The target was the YCII-related domain-containing protein from Smittium culicis.

Target sequence: MNISSRLVRPAASVFQRAVFAAKPKFVTATRSNFSTSTSLLTSDKFFHVKIKDYTDLNCFERRMKVRDSHLKKLKPLLDNKTVVFGGALVGSGTNDSTTTMIGSVLVFRAETEANVRSILESDLYAKNNVWDMSTLEISEIKPILN

Starting minibinder sequence: YLREFLMYYLIIKYEAEKTGNKRIYEIYQMLKPVYEIFKRLGSLDEELLKKIIRFLKSQEPVREAMRNFH

Predicted complex (target, then binder):
Amino acid sequence: MNISSRLVRPAASVFQRAVFAAKPKFVTATRSNFSTSTSLLTSDKFFHVKIKDYTDLNCFERRMKVRDSHLKKLKPLLDNKTVVFGGALVGSGTNDSTTTMIGSVLVFRAETEANVRSILESDLYAKNNVWDMSTLEISEIKPILN
Amino acid sequence: YLREFLMYYLIIKYEAEKTGNKRIYEIYQMLKPVYEIFKRLGSLDEELLKKIIRFLKSQEPVREAMRNFH
Repeated sequence: MNISSRLVRPAASVFQRAVFAAKPKFVTATRSNFSTSTSLLTSDKFFHVKIKDYTDLNCFERRMKVRDSHLKKLKPLLDNKTVVFGGALVGSGTNDSTTTMIGSVLVFRAETEANVRSILESDLYAKNNVWDMSTLEISEIKPILN
Repeated sequence: YLREFLMYYLIIKYEAEKTGNKRIYEIYQMLKPVYEIFKRLGSLDEELLKKIIRFLKSQEPVREAMRNFH
């Protein structure tokens, strides 16, 4: 049964069925008007993540070798809003090196910090020693969303 | 300087292979021998690196490639 086309808040309500006995009703509307169907059923939090790349001279080559695959695997996480945004950190360590990449920043929507850490540890940048995971900083944030 | 040069080289190589931009490809070819020297020796002369980086920053196709690279 799919009555989720109605875009009225509230969360799980879009799939609630009030049908009981023979046809109990759910409690209400389905909808992704402010959230995806998955996020309507969870109390997700937001986590800011900062990770530095290794500083050895071969690190950027390792990054470039897996970059296209990393971005490809990131896309479904962006599409389902598990990753709110991400980007490369740009270096400020030298006068002329504001264009150097020194790491990554991401914002995750997830139930727990452990979920976020698990996703990061499976990333190609973690597996290929692009990210120095000992530098990982995860902080819960309260985002200002429009 | 050396880390910055390596980053420029690898991005320019990627763009040359992906886009086929003639100017980017020419610059890639000019940098390739310098990169090969680095691979063989493990280092490059710092004054050479400064000149190369200054040249790269003066090239608009390179500046555009760096701005769009993520």

All structures and binding outcomes described here were computed, and none was measured.

Candidate 1 carried Ala65→Leu and Phe69→Ile in binder helix 4. Ala65 had no lasting target contact, while Phe69 rested against target Met64, Arg67 and Met101. Judged against the running best, then the starting design, the pair conferred greatly diminished predicted binding. No reliable bound arrangement emerged. Loss of the aromatic ring may have mattered, but the mutations were not tested apart.

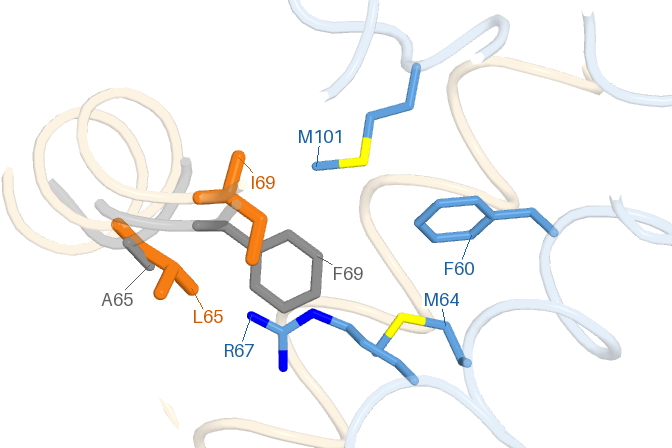
Phe69→Ile and Ala65→Leu laid onto the earlier pose near target Phe60, Met64, Arg67 and Met101, with old side chains gray, new ones orange and target residues blue. Here and below, any dashes link polar atoms that lie close in one sampled model; the discussion ignores those that don't recur across predictions.

Candidate 2 combined Leu6→Val, at a helix 1 residue touching target Leu57, with Phe69→Tyr. Versus the running best, it was predicted to bind far worse, and it could not be placed on the target with confidence. Valine may have been too short, or the tyrosine hydroxyl poorly suited to the methionine-rich surface.

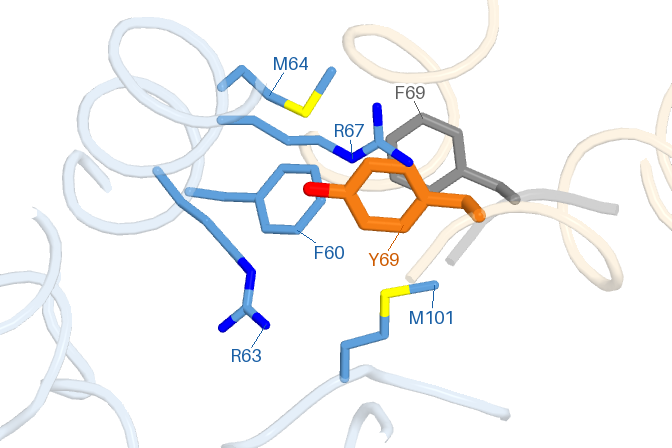
Phe69→Tyr near target Phe60, Met64, Arg67 and Met101.

Candidate 3 introduced Leu2→Ile, Leu10→Tyr, Leu41→Arg and His70→Leu. In helix 1, Leu2 lay against target Leu57, and Leu10 against target Phe60 and Glu61. Leu41 in helix 2 had no regular partner, and terminal His70 made a backbone hydrogen bond to target Arg67. Adding these mutations was expected to make binding weaker. Tyr10 reached target Met64 and hydrogen-bonded to Glu61, but Ile2 only grazed Leu57 and Leu70 exchanged the Arg67 bond for faint contacts. These losses possibly outweighed the gains.

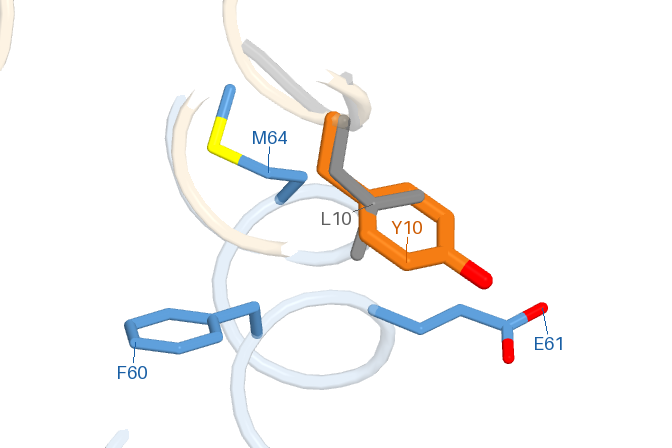
Leu10→Tyr beside target Phe60, Glu61 and Met64, with the old binder laid onto the new pose.

Candidate 4 carried only Ile11→Lys, at a helix 1 residue resting on target Phe60. The change hurt predicted binding severely. Lys11 touched target Phe60 and Met101 and hydrogen-bonded to the Thr99 backbone, and further contacts appeared elsewhere. The cost of placing a charge against a nonpolar patch probably exceeded their value.

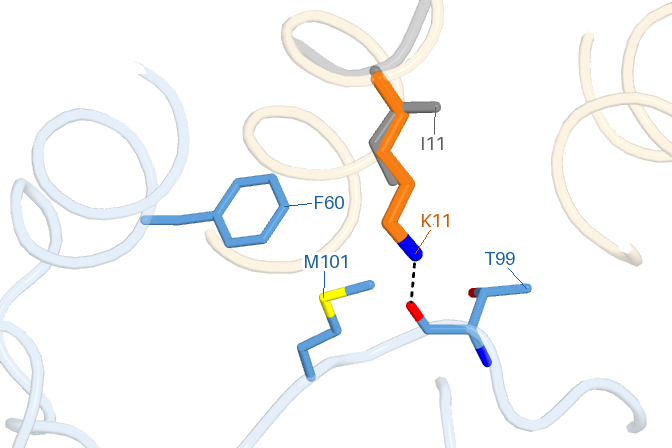
Ile11→Lys with target Phe60, Thr99 and Met101.

Candidate 5 carried Glu4→Asp in helix 1, where the glutamate lay against target Thr100. Against the running best, it was predicted roughly to tie, and it was not kept. The shorter Asp4 just brushed Thr100, while binder Tyr35 gained a hydrogen bond to target Glu61. The original contact apparently contributed little.

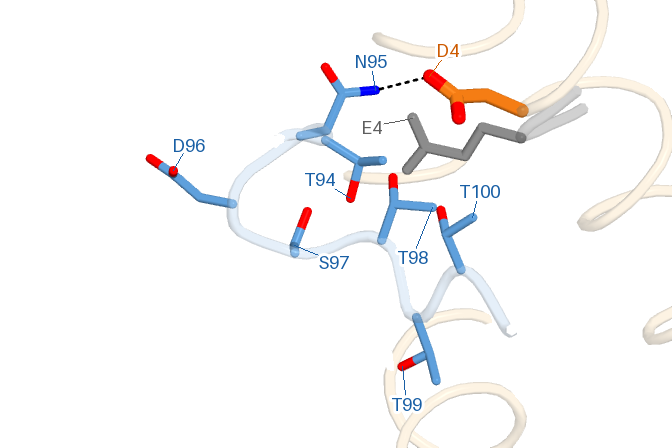
Glu4→Asp beside the target segment from Thr94 to Thr100.

Candidate 6 paired Tyr1→Lys with Arg3→Lys. Terminal Tyr1 had no persistent contact, and Arg3 in helix 1 hydrogen-bonded to the backbone of target Thr55. Judged against the running best, the pair conferred improved predicted binding, and both mutations were carried forward. Lys3 preserved the bond and also leaned against target Leu57, while Lys1 lightly touched target Thr94. Lysine's hydrocarbon stem may have helped cover Leu57, although neither mutation was isolated.

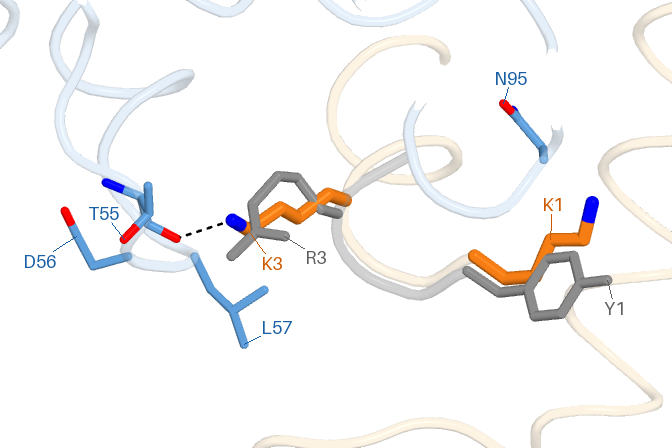
Arg3→Lys and Tyr1→Lys near target Thr55, Asp56, Leu57 and Asn95.

Candidate 7 comprised Lys1→Tyr, Tyr25→Lys, Pro61→Val and His70→Leu. Lys1 had skimmed target Thr94 and His70 had bonded to target Arg67, whereas binder Tyr25 (helix 2) and Pro61 (helix 4) lacked stable partners. Versus the running best, it bound much worse in the prediction. The binder moved, and Leu70 settled against target Val90 and Met101. The contacts did not explain so large a loss, which might have come from disturbing the binder's own fold.

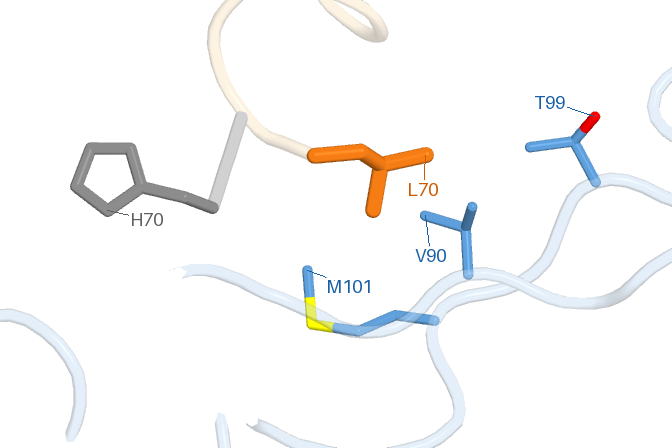
His70→Leu near target Val90, Thr99 and Met101, with the old binder laid onto the new pose.

Candidate 8 carried Leu6→Ile, at a residue in contact with target Leu57. Adding it was expected to make binding tighter, and it was retained. Ile6 touched the same leucine, so the gain involved no new partner. Branching nearer the backbone, with no loss of size, perhaps gave a closer fit.

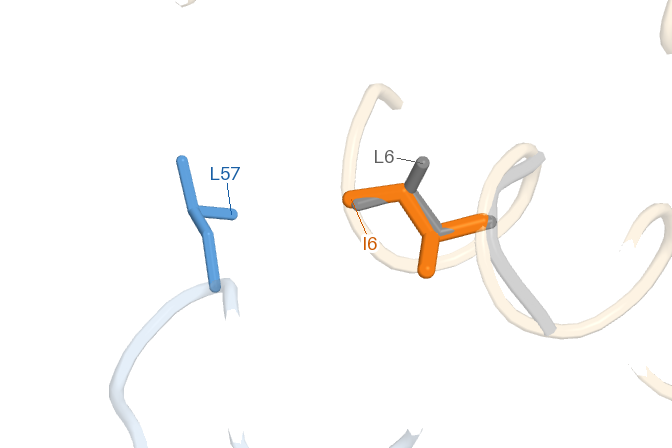
Leu6→Ile beside target Leu57.

Candidate 9 revisited Glu4→Asp, with the glutamate now only brushing target Thr98. The change was about neutral for predicted binding and was not adopted. Asp4 hydrogen-bonded to target Thr100, but such a bond on a polar loop may simply have replaced one to water.

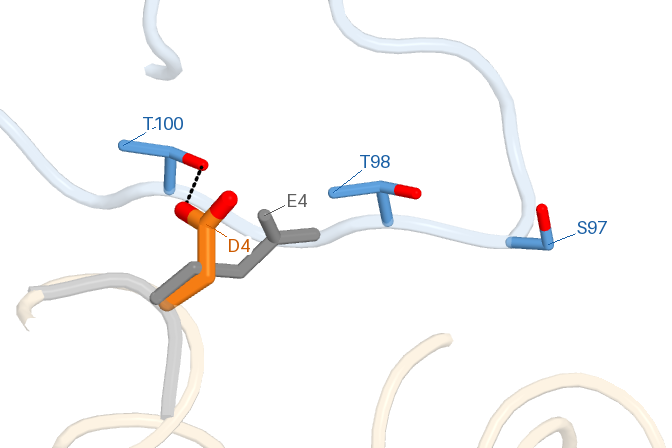
Glu4→Asp near target Ser97, Thr98 and Thr100.

Candidate 10 combined Glu4→Asp, Tyr14→Asp, Gln59→Glu and His70→Phe. Glu4 had grazed target Thr98, and Tyr14 in helix 1 had covered target Met64 and Asp68 while hydrogen-bonding to Arg67 and Asp68. Loop residue Gln59 had no regular contact, and His70 held its backbone bond to Arg67. Against the running best, the set was predicted to win on binding, and all four mutations were kept. Phe70 nestled against target Val90, Thr99, Thr100 and Met101. Binder Phe69 gained target Phe60, Asp4 met Thr98, and binder Met7 traded target Met101 for Thr99. Asp14 still touched Met64 but lost the hydrogen bonds and sat near the like-charged Asp68. Burial of the new ring plausibly offset that cost, though credit could not be assigned to one mutation.

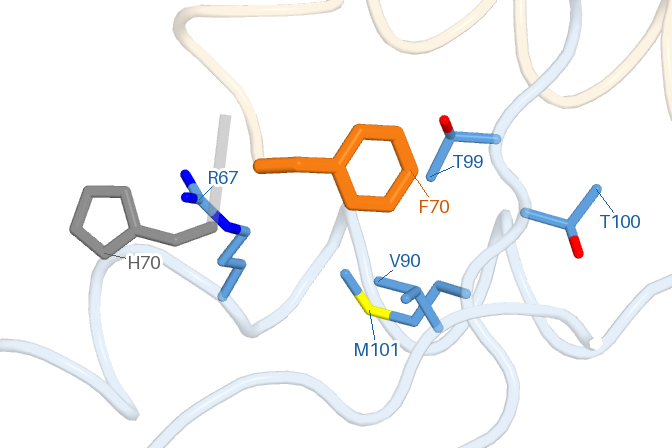
His70→Phe with target Arg67, Val90, Thr99, Thr100 and Met101.

Candidate 11 introduced Tyr8→Arg, Ile11→Leu, Tyr35→Phe and Phe70→Val. Tyr8 (helix 1) and Tyr35 (helix 2) lightly touched target Thr98 and Glu61, respectively. Ile11 rested on target Phe60, and Phe70 covered the patch around target Val90. Judged against the running best, these mutations conferred sharply diminished predicted binding. The binder changed position, and Val70 kept only a backbone bond to target Arg67. Leu11 added target Met64, while Arg8 and Phe35 remained marginal. Valine may have been too small to replace the ring.

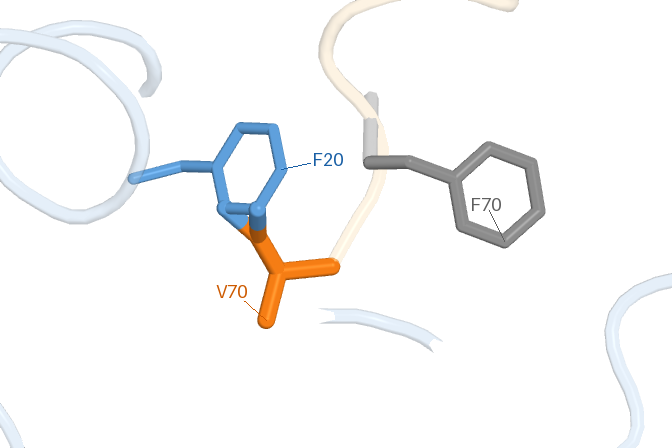
Phe70→Val with target Phe20, the old binder laid onto the new pose.

Candidate 12 comprised Asp4→Glu, Ile6→Leu, Leu41→Asn and Ser43→Lys. Asp4 contacted target Thr98 and Ile6 target Leu57, while Leu41 and loop residue Ser43 had no lasting partners. Versus the running best, it was predicted to bind worse. Glu4 kept Thr98, but Leu6 made only slight contact with Leu57, and binder Phe70 slipped from target Val90 and Thr99 toward Leu71. The result agreed with the earlier preference for Ile6, without isolating it.

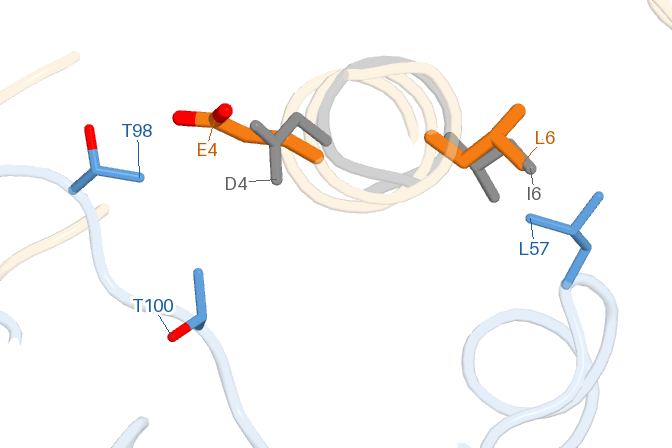
Asp4→Glu and Ile6→Leu near target Leu57, Thr98 and Thr100.

Candidate 13 carried Asp4→Glu alone, at the residue touching target Thr98. Adding it was expected to leave binding essentially no different, and Asp4 stayed. Glu4 gained a hydrogen bond to Thr98, while binder Phe70 left target Val90, Thr99 and Thr100 for Leu71. Either acid therefore seemed acceptable, and the ring's exact resting place appeared negotiable.

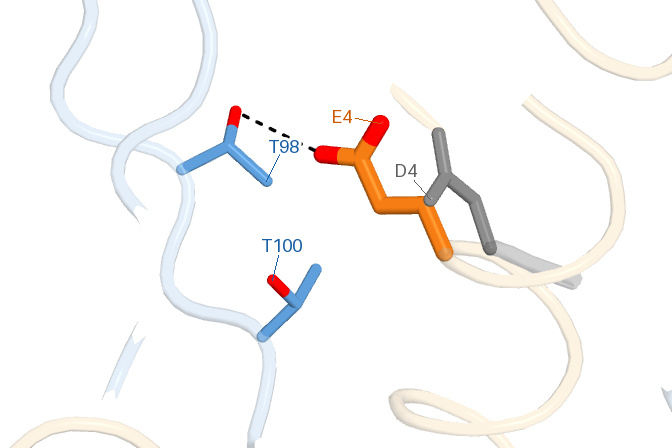
Asp4→Glu beside target Thr98 and Thr100.

Candidate 14 carried Met7→Leu in helix 1, where the methionine spanned target Phe60, Thr99 and Thr100. The change hurt predicted binding. Leu7 retained only Phe60, and Lys57 in binder helix 3 lost its hydrogen bond to target Thr98. A long, flexible, uncharged side chain was probably better able to bridge the target's helix and loop.

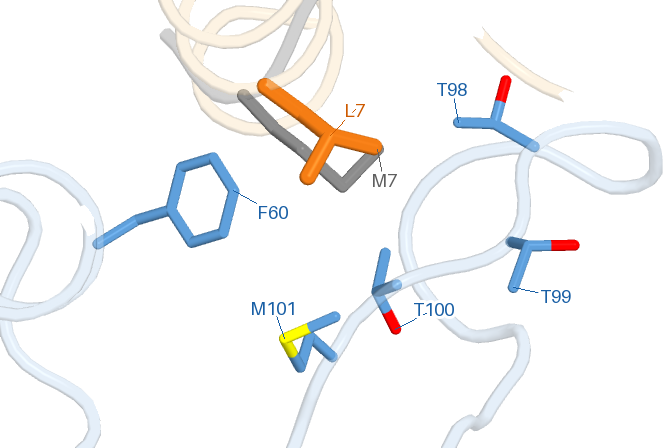
Met7→Leu with target Phe60 and the segment from Thr98 to Met101.

Candidate 15 combined Met7→Lys, Tyr35→Phe, Lys57→Arg and Phe69→Leu. Met7 bridged target Phe60 and the threonine loop, Tyr35 skimmed target Glu61, and Lys57 hydrogen-bonded to target Ser97 and Thr98. Phe69 touched target Phe60, Met64, Arg67 and Met101. Against the running best, the set was predicted to lose heavily on binding. The binder was displaced, Leu69 kept only Met101, Phe35 had no stable contact, and Arg57 touched the loop without hydrogen bonds. Lys7 bonded to the Met101 backbone but brought a charge against Phe60. Erosion of the nonpolar core was a plausible cause.

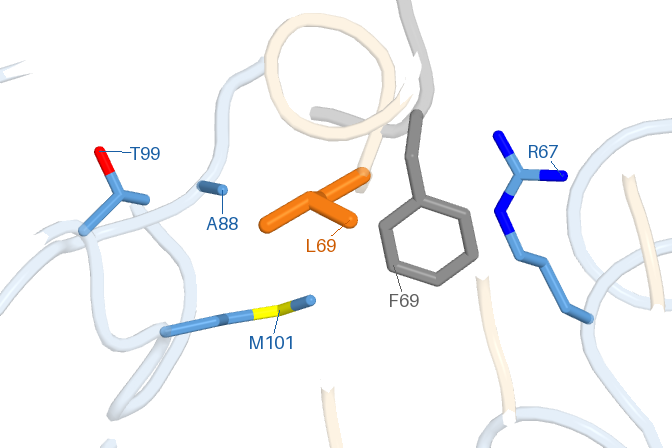
Phe69→Leu near target Arg67, Ala88, Thr99 and Met101, with the old binder laid onto the new pose.

Candidate 16 paired Asp14→Arg with Phe70→His. Asp14 touched target Met64 close to Asp68, and Phe70 lay across target Val90 and Thr99 to Met101. Judged against the running best, the pair conferred diminished predicted binding. In an altered pose, Arg14 formed a salt bridge with Asp68 but approached the positive target Arg67, while His70 made only the backbone bond to Arg67. The salt bridge apparently could not repay the lost nonpolar contact.

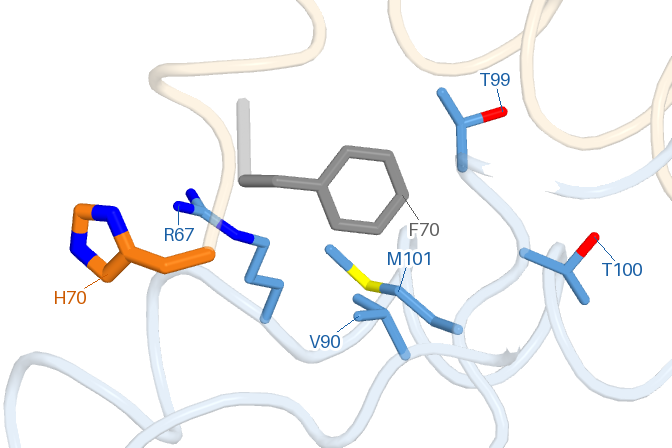
Phe70→His with target Arg67, Val90, Thr99, Thr100 and Met101.

Candidate 17 paired Leu10→Val with Phe70→Tyr. Leu10 lay along target Phe60, Glu61 and Met64, and Phe70 occupied the Val90 patch. Versus the running best, it was predicted to bind far worse. Val10 kept the same partners, but the binder repositioned, Tyr70 touched only target Leu71, and binder Asp4 and Met7 lost contacts with the threonine loop. Either the added hydroxyl or looser packing by valine could have been responsible.

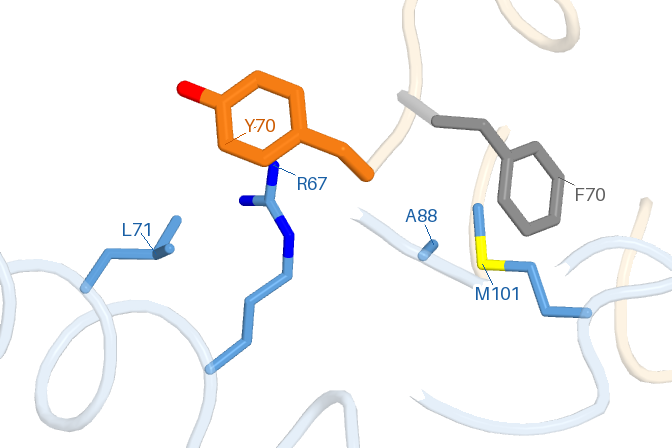
Phe70→Tyr near target Arg67, Leu71, Ala88 and Met101, with the old binder laid onto the new pose.

The best design overall was candidate 10, which had a confidently modelled interface and was predicted to bind far better than the start. It carried Tyr1→Lys, Arg3→Lys, Glu4→Asp, Leu6→Ile, Tyr14→Asp, Gln59→Glu and His70→Phe.

Final sequence: KLKDFIMYYLIIKDEAEKTGNKRIYEIYQMLKPVYEIFKRLGSLDEELLKKIIRFLKSEEPVREAMRNFF

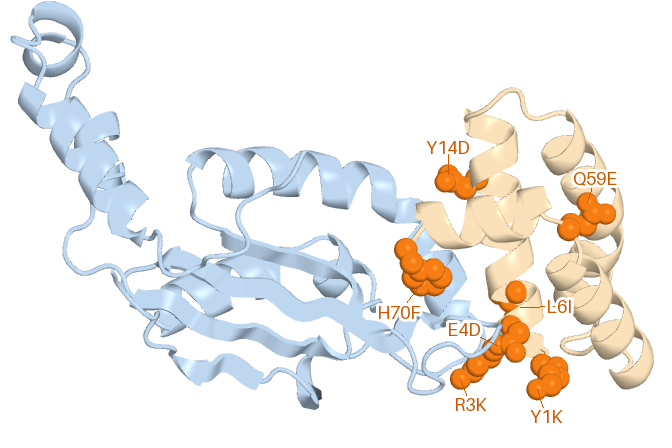
The whole final complex, with the target pale blue, the binder pale orange and side chains differing from the start as orange spheres.

The predictions favored nonpolar coverage of target Leu57, Phe60, Met64 and Met101. On the binder, Leu2 and Ile6 covered the leucine, aided by Lys3, which also bonded to the target Thr55 backbone. Met7, Leu10 and Ile11 met target Phe60, and Phe69 and Phe70 extended the interface over target Met64, Met101 and Val90. Single mutations supported isoleucine over leucine at position 6, methionine over leucine at 7, and isoleucine over lysine at 11. Phenylalanine appeared preferable at 69 and 70, although it was only ever exchanged alongside other mutations.

Around this core, binder Lys18 and Lys39 formed salt bridges with target Asp68 and Glu61, binder Lys57 hydrogen-bonded to target Ser97 and Thr98, and position 4 accepted either acid. The predictions argued against placing charge on target Phe60, against shrinking or adding hydroxyls to the binder's terminal rings, and against trading nonpolar contact for extra hydrogen bonds or salt bridges.